The target is MglB from Dictyoglomus: MDEREQLLSLIISLEDQEEIERYLGQFLNESKAKAALLVDKSGTVIGGKGTASQFDFVTISALAAGAFSATQELAKLLGEEEFSLIFHQGKRNHLHISHIEKQVLLLVIFDDSTTLGMVRLFAQKACQNLAEIIKKIREKQKELPQVEIQFGDVEDFFKK

The starting minibinder: GMTPFDYMIEQAEKAIEQLGDKLKGDVEEIVEEQKEILKKRMRKLEKRADQFSPEALLRISIAILRNALLNVLRKSGGEIKYKIRLKQV

Predicted starting complex, target first:
Amino acid sequence: MDEREQLLSLIISLEDQEEIERYLGQFLNESKAKAALLVDKSGTVIGGKGTASQFDFVTISALAAGAFSATQELAKLLGEEEFSLIFHQGKRNHLHISHIEKQVLLLVIFDDSTTLGMVRLFAQKACQNLAEIIKKIREKQKELPQVEIQFGDVEDFFKK
Amino acid sequence: GMTPFDYMIEQAEKAIEQLGDKLKGDVEEIVEEQKEILKKRMRKLEKRADQFSPEALLRISIAILRNALLNVLRKSGGEIKYKIRLKQV
């Protein structure tokens, strides 16, 4: 089956997005992180708060979802269902990834003004609250009809 | 000739219009707004294309389209009425 034909996304109303972003804002205040993004596994931005890059949240989320997918495949190869900690340390910027309900990611971008321990502590709390919101939204959308939107095959145009 | 970014923009604009046509109500302004935002994001990506692998460029481009479609739906007013299945043909 061709994966190109079944892209489904969690759809968040503007009201629900505002609620999610309030929780992300509280998380940033408590953790001192620079930015927090809630992203589904397809790379779609559910909500975001803060600033950490000149790239917009759509670009960051698309790449992070791809990185997470590859990391999960690596975990399976090693006999793990998933890694308990996903953390990328840079010279200045660091990235922590939390998995919520296997379908949603919390991405946290931070620097040395805080610590991984602080980020993990408050991310766990934020993930619990965010999971409740996401479950509620998913139940509202369970029965919604689908519309199919088609576009031409672009994959070959990006290959070299 | 047509670049990958020109082709993607063309296909994405058609997809956004396709969604707009399926929605009832006055969504024309939202559709045009999202097409313009998508084009700007694709041109910005094009300017930095050498920083990314072909797979990353494809992934980011699809995410830009997906974001535009979701914004059309979410901004069309009221409750979310549909899920979107996006299919490359």
């Amino acid at each position: 089956m061709d994966e190109r034909e079944q892209l489904l996304s969690l759809i968040i109303s503007l009201e629900d997005q505002e609620e999610i972003e309030r929780y992300l804002g509280q998380f940033l205040n408590e953790s001192k992180a620079k930015a927090a993004l809630l992203v589904d596994k397809s790379g779609t931005v559910i909500g975001g708060k803060g600033t950490a890059s000149q790239f917009d949240f759509v670009t960051i989320s698309a790449l992070a979802a791809g990185a997470f997918s590859a990391t999960q495949e690596l975990a399976k190869l090693l006999g793990e269902e998933e890694f308990s900690l996903i953390f990328h340390q840079g010279k200045r910027n660091h990235l922590h990834i939390s998995h919520i309900e296997k379908q949603v990611l919390l991405l946290v971008i931070f620097d040395d003004s805080t610590t991984l321990g602080m980020v993990r502590l408050f991310a766990q709390k934020a993930c619990q609250n965010l999971a409740e919101i996401i479950k509620k939204i998913r139940e509202k959308q369970k029965e919604l009809p689908q519309v199919e939107i088609q576009f031409g095959d672009v994959e070959d145009f990006f290959k070299k | 000739g047509m670049t990958p970014f020109d082709y993607m923009i063309e296909q994405a604009e058609k997809a956004i219009e396709q969604l707009g046509d399926k929605l009832k109500g006055d969504v024309e302004e939202i559709v045009e707004e999202q097409k313009e935002i998508l084009k700007k994001r694709m041109r910005k990506l094009e300017k930095r294309a050498d920083q990314f692998s072909p797979e990353a460029l494809l992934r980011i481009s699809i995410a830009i389209l997906r974001n535009a479609l979701l914004n059309v739906l979410r901004k069309s007013g009221g409750e979310i009425k549909y899920k979107i299945r996006l299919k490359q043909v």

All structures and effects on binding described here were predicted by computer, not measured.

## Trial 1: R48→A/Q88→E

Binder R48 lay against target F55, while binder Q88 touched target R4, F151 and D153. Predicted binding was unchanged, and the starting design remained the parent, the design on which the next mutations were made. A48 still reached F55. E88 brought its negative charge near target D153 and E155 but kept hydrogen bonds to the target backbone, which may have limited the cost.

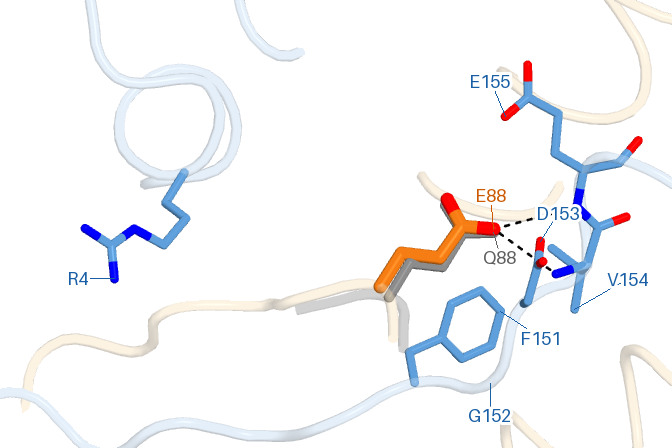
Q88→E beside target R4 and F151–E155, with the old side chain gray, the new one orange and target residues blue. The close-ups each come from a single predicted structure, whose polar contacts are dashed; the text goes by what most predictions agree on, which may be fewer bonds.

## Trial 2: R41→N/N67→Q

Binder R41 formed a salt bridge with target D56, and binder N67 touched target V58. The predicted effect was positive, making this the new parent. The longer Q67 added a hydrogen bond to the backbone of target V45. Binder N41, K44 and L45 met F55, and R48 took over the salt bridge. Either change could explain the gain.

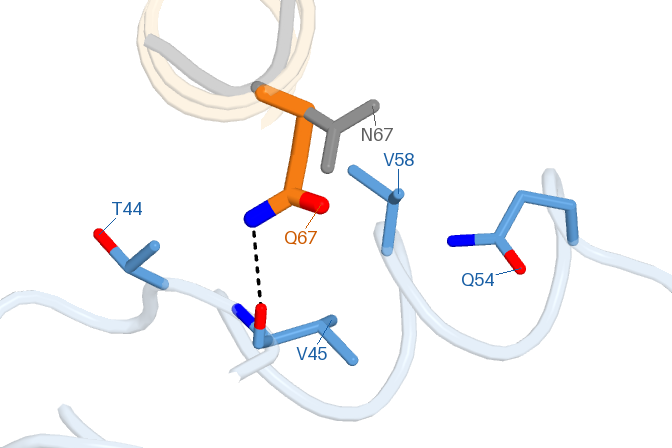
N67→Q with target T44, V45, Q54 and V58.

## Trial 3: K44→E/R74→T/I80→P

Binder K44 rested on target F55. R74 hydrogen-bonded to target Q17 and the I12 backbone, and I80 touched target I11 and S13. Together the mutations were predicted to boost binding, and all were carried forward. E44 stayed on F55, T74 kept the backbone bond, and P80 added contact with I12. Compact threonine and rigid proline may fit this stretch better, though neither was tested alone.

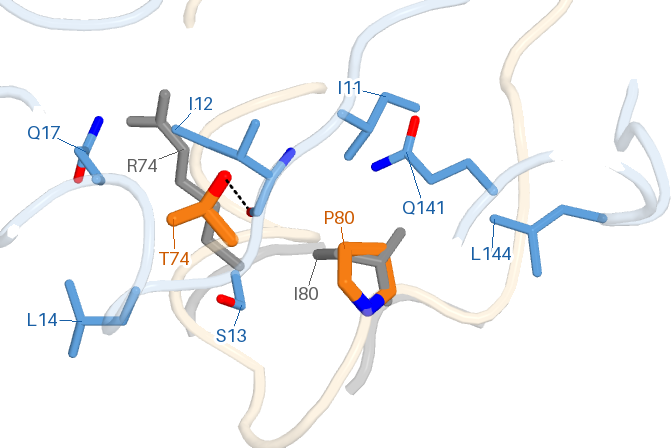
R74→T and I80→P near target I11–L14 and Q17.

## Trial 4: F52→V/I62→Y

Binder F52 contacted target T59, while binder I62 only grazed target Q6 and F151. The pair was predicted to be harmless but no help, so the parent stayed. V52 had no lasting target contact, whereas Y62 reached target E3, F151 and V154. Losing one aromatic ring may have offset gaining another.

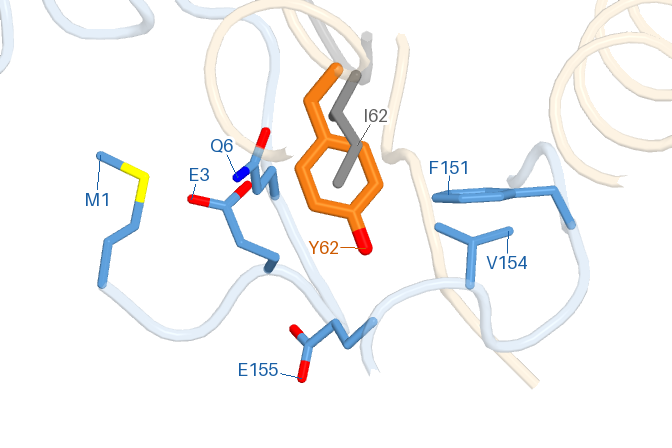
I62→Y with target E3, Q6, F151 and V154.

## Trial 5: R48→K/R85→W

Binder R48 touched target F55 and paired with D56. R85, in the binder's strand, formed salt bridges with target E5 and E148. Predicted binding hardly moved, and the parent was retained. These salt bridges disappeared, but W85 spread over target R4, L8, Q146 and E148 and kept its backbone bonds to V147 and I149. Strand pairing may matter more here than charge.

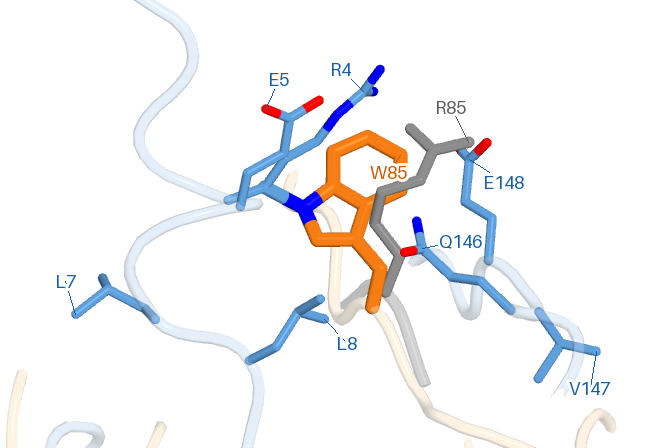
R85→W among target R4, E5, L8, Q146 and E148.

## Trial 6: K40→E/L73→Q

Binder K40 made no consistent target contact, and binder L73 leaned on target I11. Predicted binding improved, and this design became the parent. E40 remained off the interface, Q73 only brushed I11, and binder R85 gained contacts with target L8 and Q146. The mutated residues' own contacts do not explain the gain.

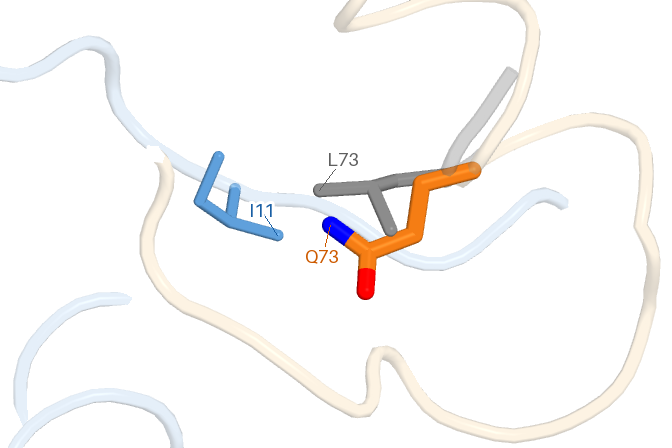
L73→Q beside target I11.

## Trial 7: R66→V/K83→Y/K87→I

Binder R66 touched target S42, while K83 and K87 met target L144 and E148, respectively, from the paired strand. The predicted effect was strongly negative, and the mutations were dropped. V66 contacted target L8 and T44, Y83 reached L7–S9, and I87 touched E5 and E148. Both strand positions kept their backbone bonds, but binder L69 lost target I149. Removing so much positive charge near acidic target residues may have hurt.

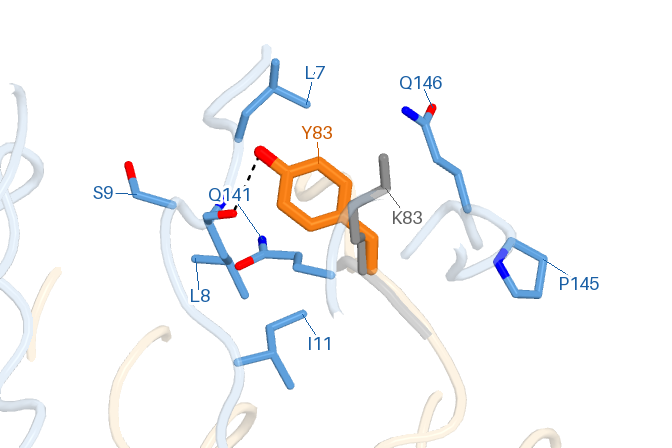
K83→Y with target L7–S9, Q141 and Q146.

## Trial 8: R66→Y/E79→A

Binder R66 lay against target S42. Binder E79 formed a salt bridge with target K140 but also sat near the like-charged E15. This pair was predicted to diminish binding and was not kept. Y66 still touched S42, A79 left the interface, and the L69 contact with target I149 vanished again. Along with trial 7, this suggested a preference for arginine at 66 without isolating it.

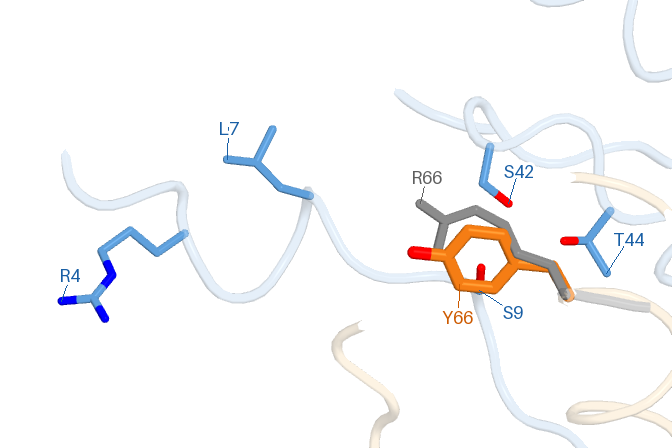
R66→Y near target S42 and T44.

## Trial 9: L19→E/L69→F

Binder L19 and L69 both rested against target I149. Predicted binding was sharply reduced, so the parent stood. F69 still touched I149, but E19 did not, and binder Q11 lost its hydrogen bond to the target G152 backbone. A carboxylate is a poor partner for isoleucine, and the larger phenylalanine may also have crowded the site.

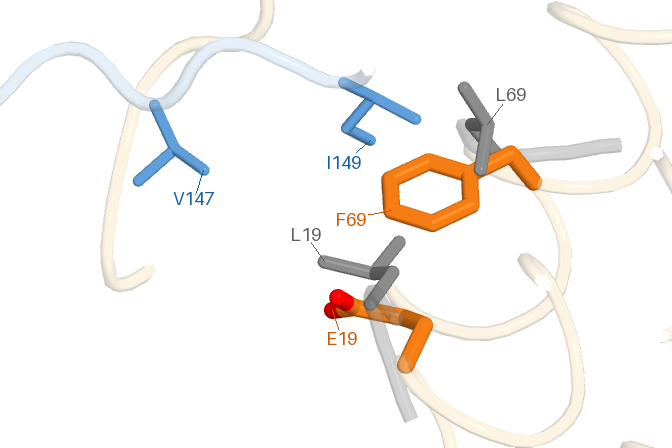
L19→E and L69→F around target V147 and I149.

## Trial 10: P4→F/L70→F

Binder P4 touched target F157 and F158, and binder L70 touched target I11 and T44. The predicted effect was neutral, leaving the parent in place. F4 added target V154, while F70 traded I11 for I12 and I46. Both sites apparently had room for a ring, although contacts lost by binder L58, S61 and T74 may have cancelled any benefit.

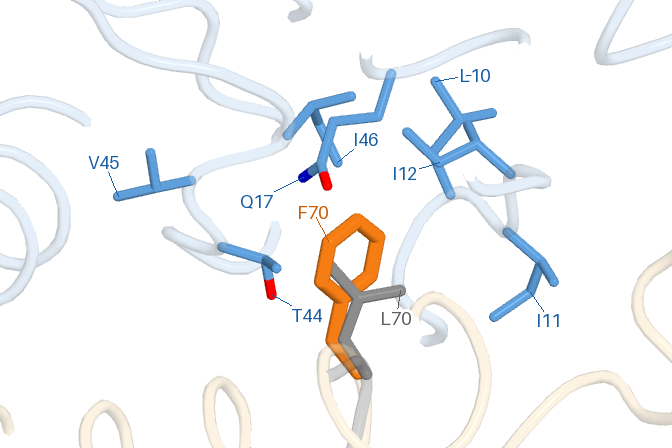
L70→F with target I11, I12, T44 and I46.

## Trial 11: A56→S/E79→K

Binder A56 skimmed target L63, and binder E79 sat between target K140 and E15. Neither gain nor loss in binding was predicted, and the parent was kept. S56 stayed peripheral, and K79 held no stable contact. Losing an attraction and a repulsion together may have evened out, which made position 79 a less likely cause of the decline in trial 8.

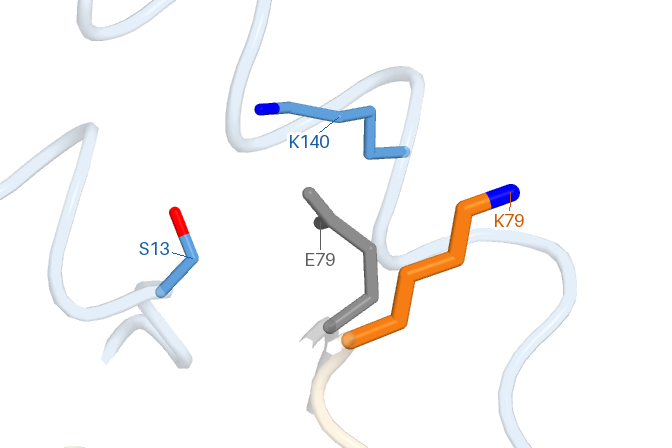
E79→K near target S13 and K140.

## Trial 12: E44→Y/R48→D/Q67→R

Binder E44 and R48 contacted target F55, with R48 also pairing with D56. Binder Q67 touched target V45 and V58. The combination was predicted to be harmful and was set aside. Y44 stayed on F55, but D48 scarcely reached it and lost the salt bridge. R67 kept the V45 backbone bond while losing V58. An acid near D56, or a poorer fit at 67, could have been responsible.

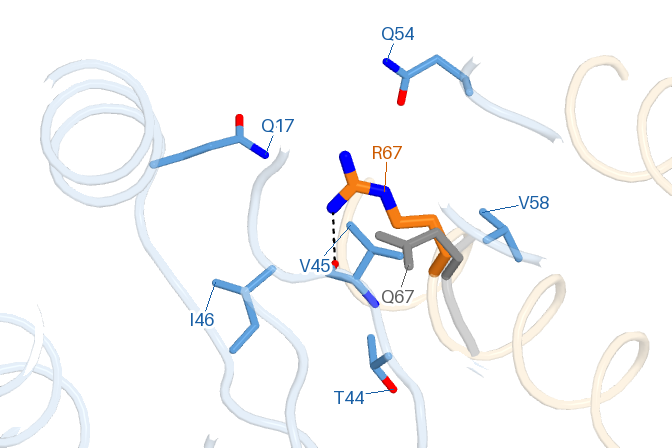
Q67→R with target T44–I46 and V58.

## Trial 13: N41→D/R48→M/L65→A

Binder N41 and R48 met target F55, R48 also bridged to D56, and binder L65 lay on target F151. Predicted binding was reduced, and the parent carried on. D41, M48 and A65 kept their aromatic partners, but binder I62 lost F151 and L69 lost I149. Since trial 5 tolerated losing the D56 salt bridge, thinner hydrophobic packing or the added acid at 41 seemed likelier causes.

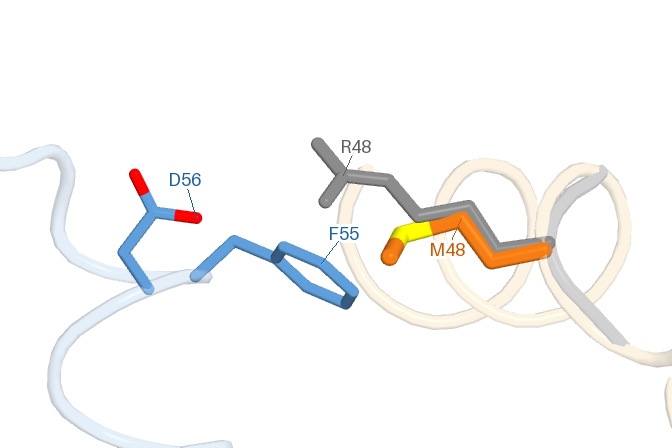
R48→M beside target F55 and D56.

## Trial 14: E17→D/T74→R/P80→I

Binder E17 was off the interface, T74 hydrogen-bonded to the target I12 backbone, and P80 covered target I11–S13. A large loss of binding was predicted, so none of the mutations was retained. D17 made no steady contact. R74 bonded to target Q17 instead of I12, and I80 left I11–S13 for V147. This reversed part of trial 3 and supported a role for the threonine and proline together.

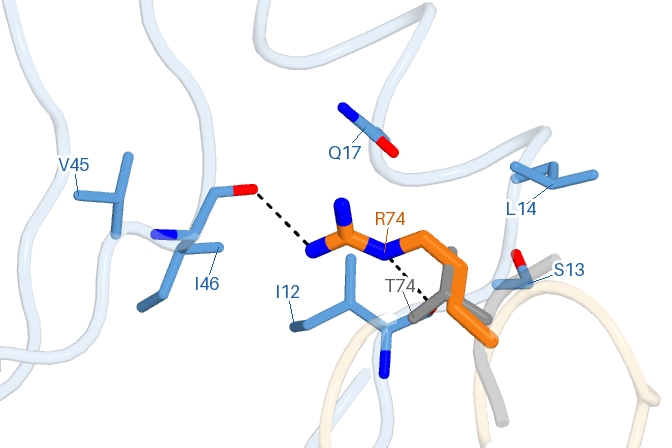
T74→R near target I12–L14 and Q17.

## Trial 15: L58→A/T74→R

Binder L58 touched target V154, E155 and F158, while T74 touched target L14 and bonded to the I12 backbone. The predicted effect was negative, and the parent remained. A58 kept the same partners with less hydrophobic surface. R74 again exchanged the I12 bond for one to Q17, and binder Q11 lost target G152. Arginine's recurrence cast suspicion on position 74, but the smaller A58 may have shared the blame.

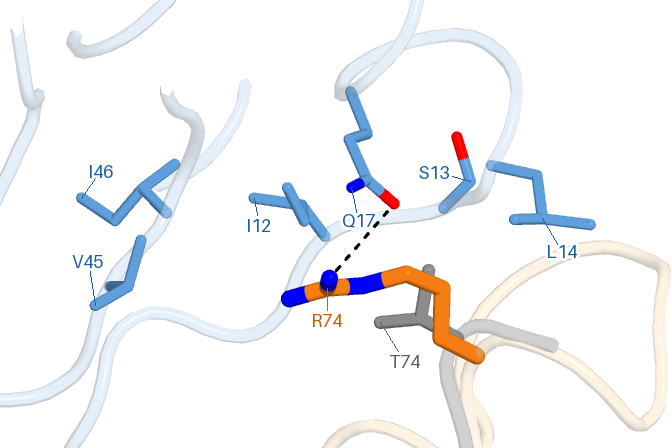
T74→R with target I12, S13, L14 and Q17.

## What MglB wants from a binder

The best design came from trial 6 and carried K40→E/R41→N/K44→E/N67→Q/L73→Q/R74→T/I80→P. Its interface was modelled with confidence, and its predicted binding was far better than that of the starting design.

Final sequence: GMTPFDYMIEQAEKAIEQLGDKLKGDVEEIVEEQKEILKENMRELEKRADQFSPEALLRISIAILRQALLNVQTKSGGEPKYKIRLKQV

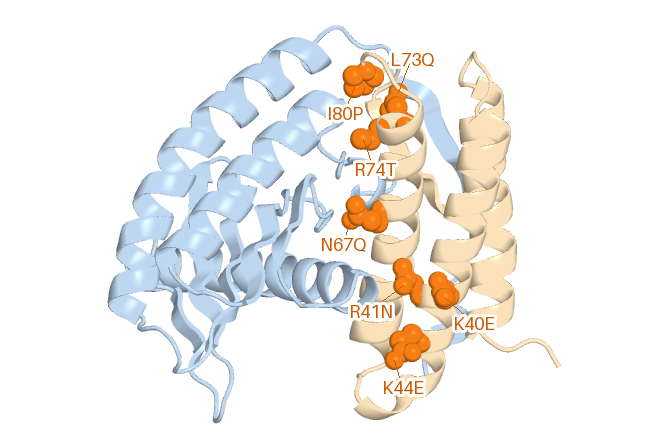
The final complex, with the target pale blue, the binder pale orange and the mutated side chains as orange spheres.

The predictions favor a binder strand, K83 to V89, that pairs through its backbone with target P145 to D153, flanked by hydrophobic side chains. Binder L19, L69 and L86 cover target I149, while M8, I62 and L65 cover F151, and P4, F5, L57 and L58 meet F158. Since mutations were always combined, preferences at single positions remain inferences.

Elsewhere, the predictions favor polar groups that reach the target backbone: Q11 to target G152, Q67 to V45 and T74 to I12. They also favor proline at 80 against target I11–S13, and binder residues 41, 44, 45 and 48 gathered around target F55. Positions 4, 62, 70, 79 and 85 tolerated quite different side chains, but extra aromatic bulk there brought no predicted gain where it was tried.

The predictions argue against adding charge or bulk beside target I149, shrinking binder L58 or L65, placing acids at binder 41 or 48 near target D56, restoring arginine at 74, and replacing R66, particularly together with K83 and K87.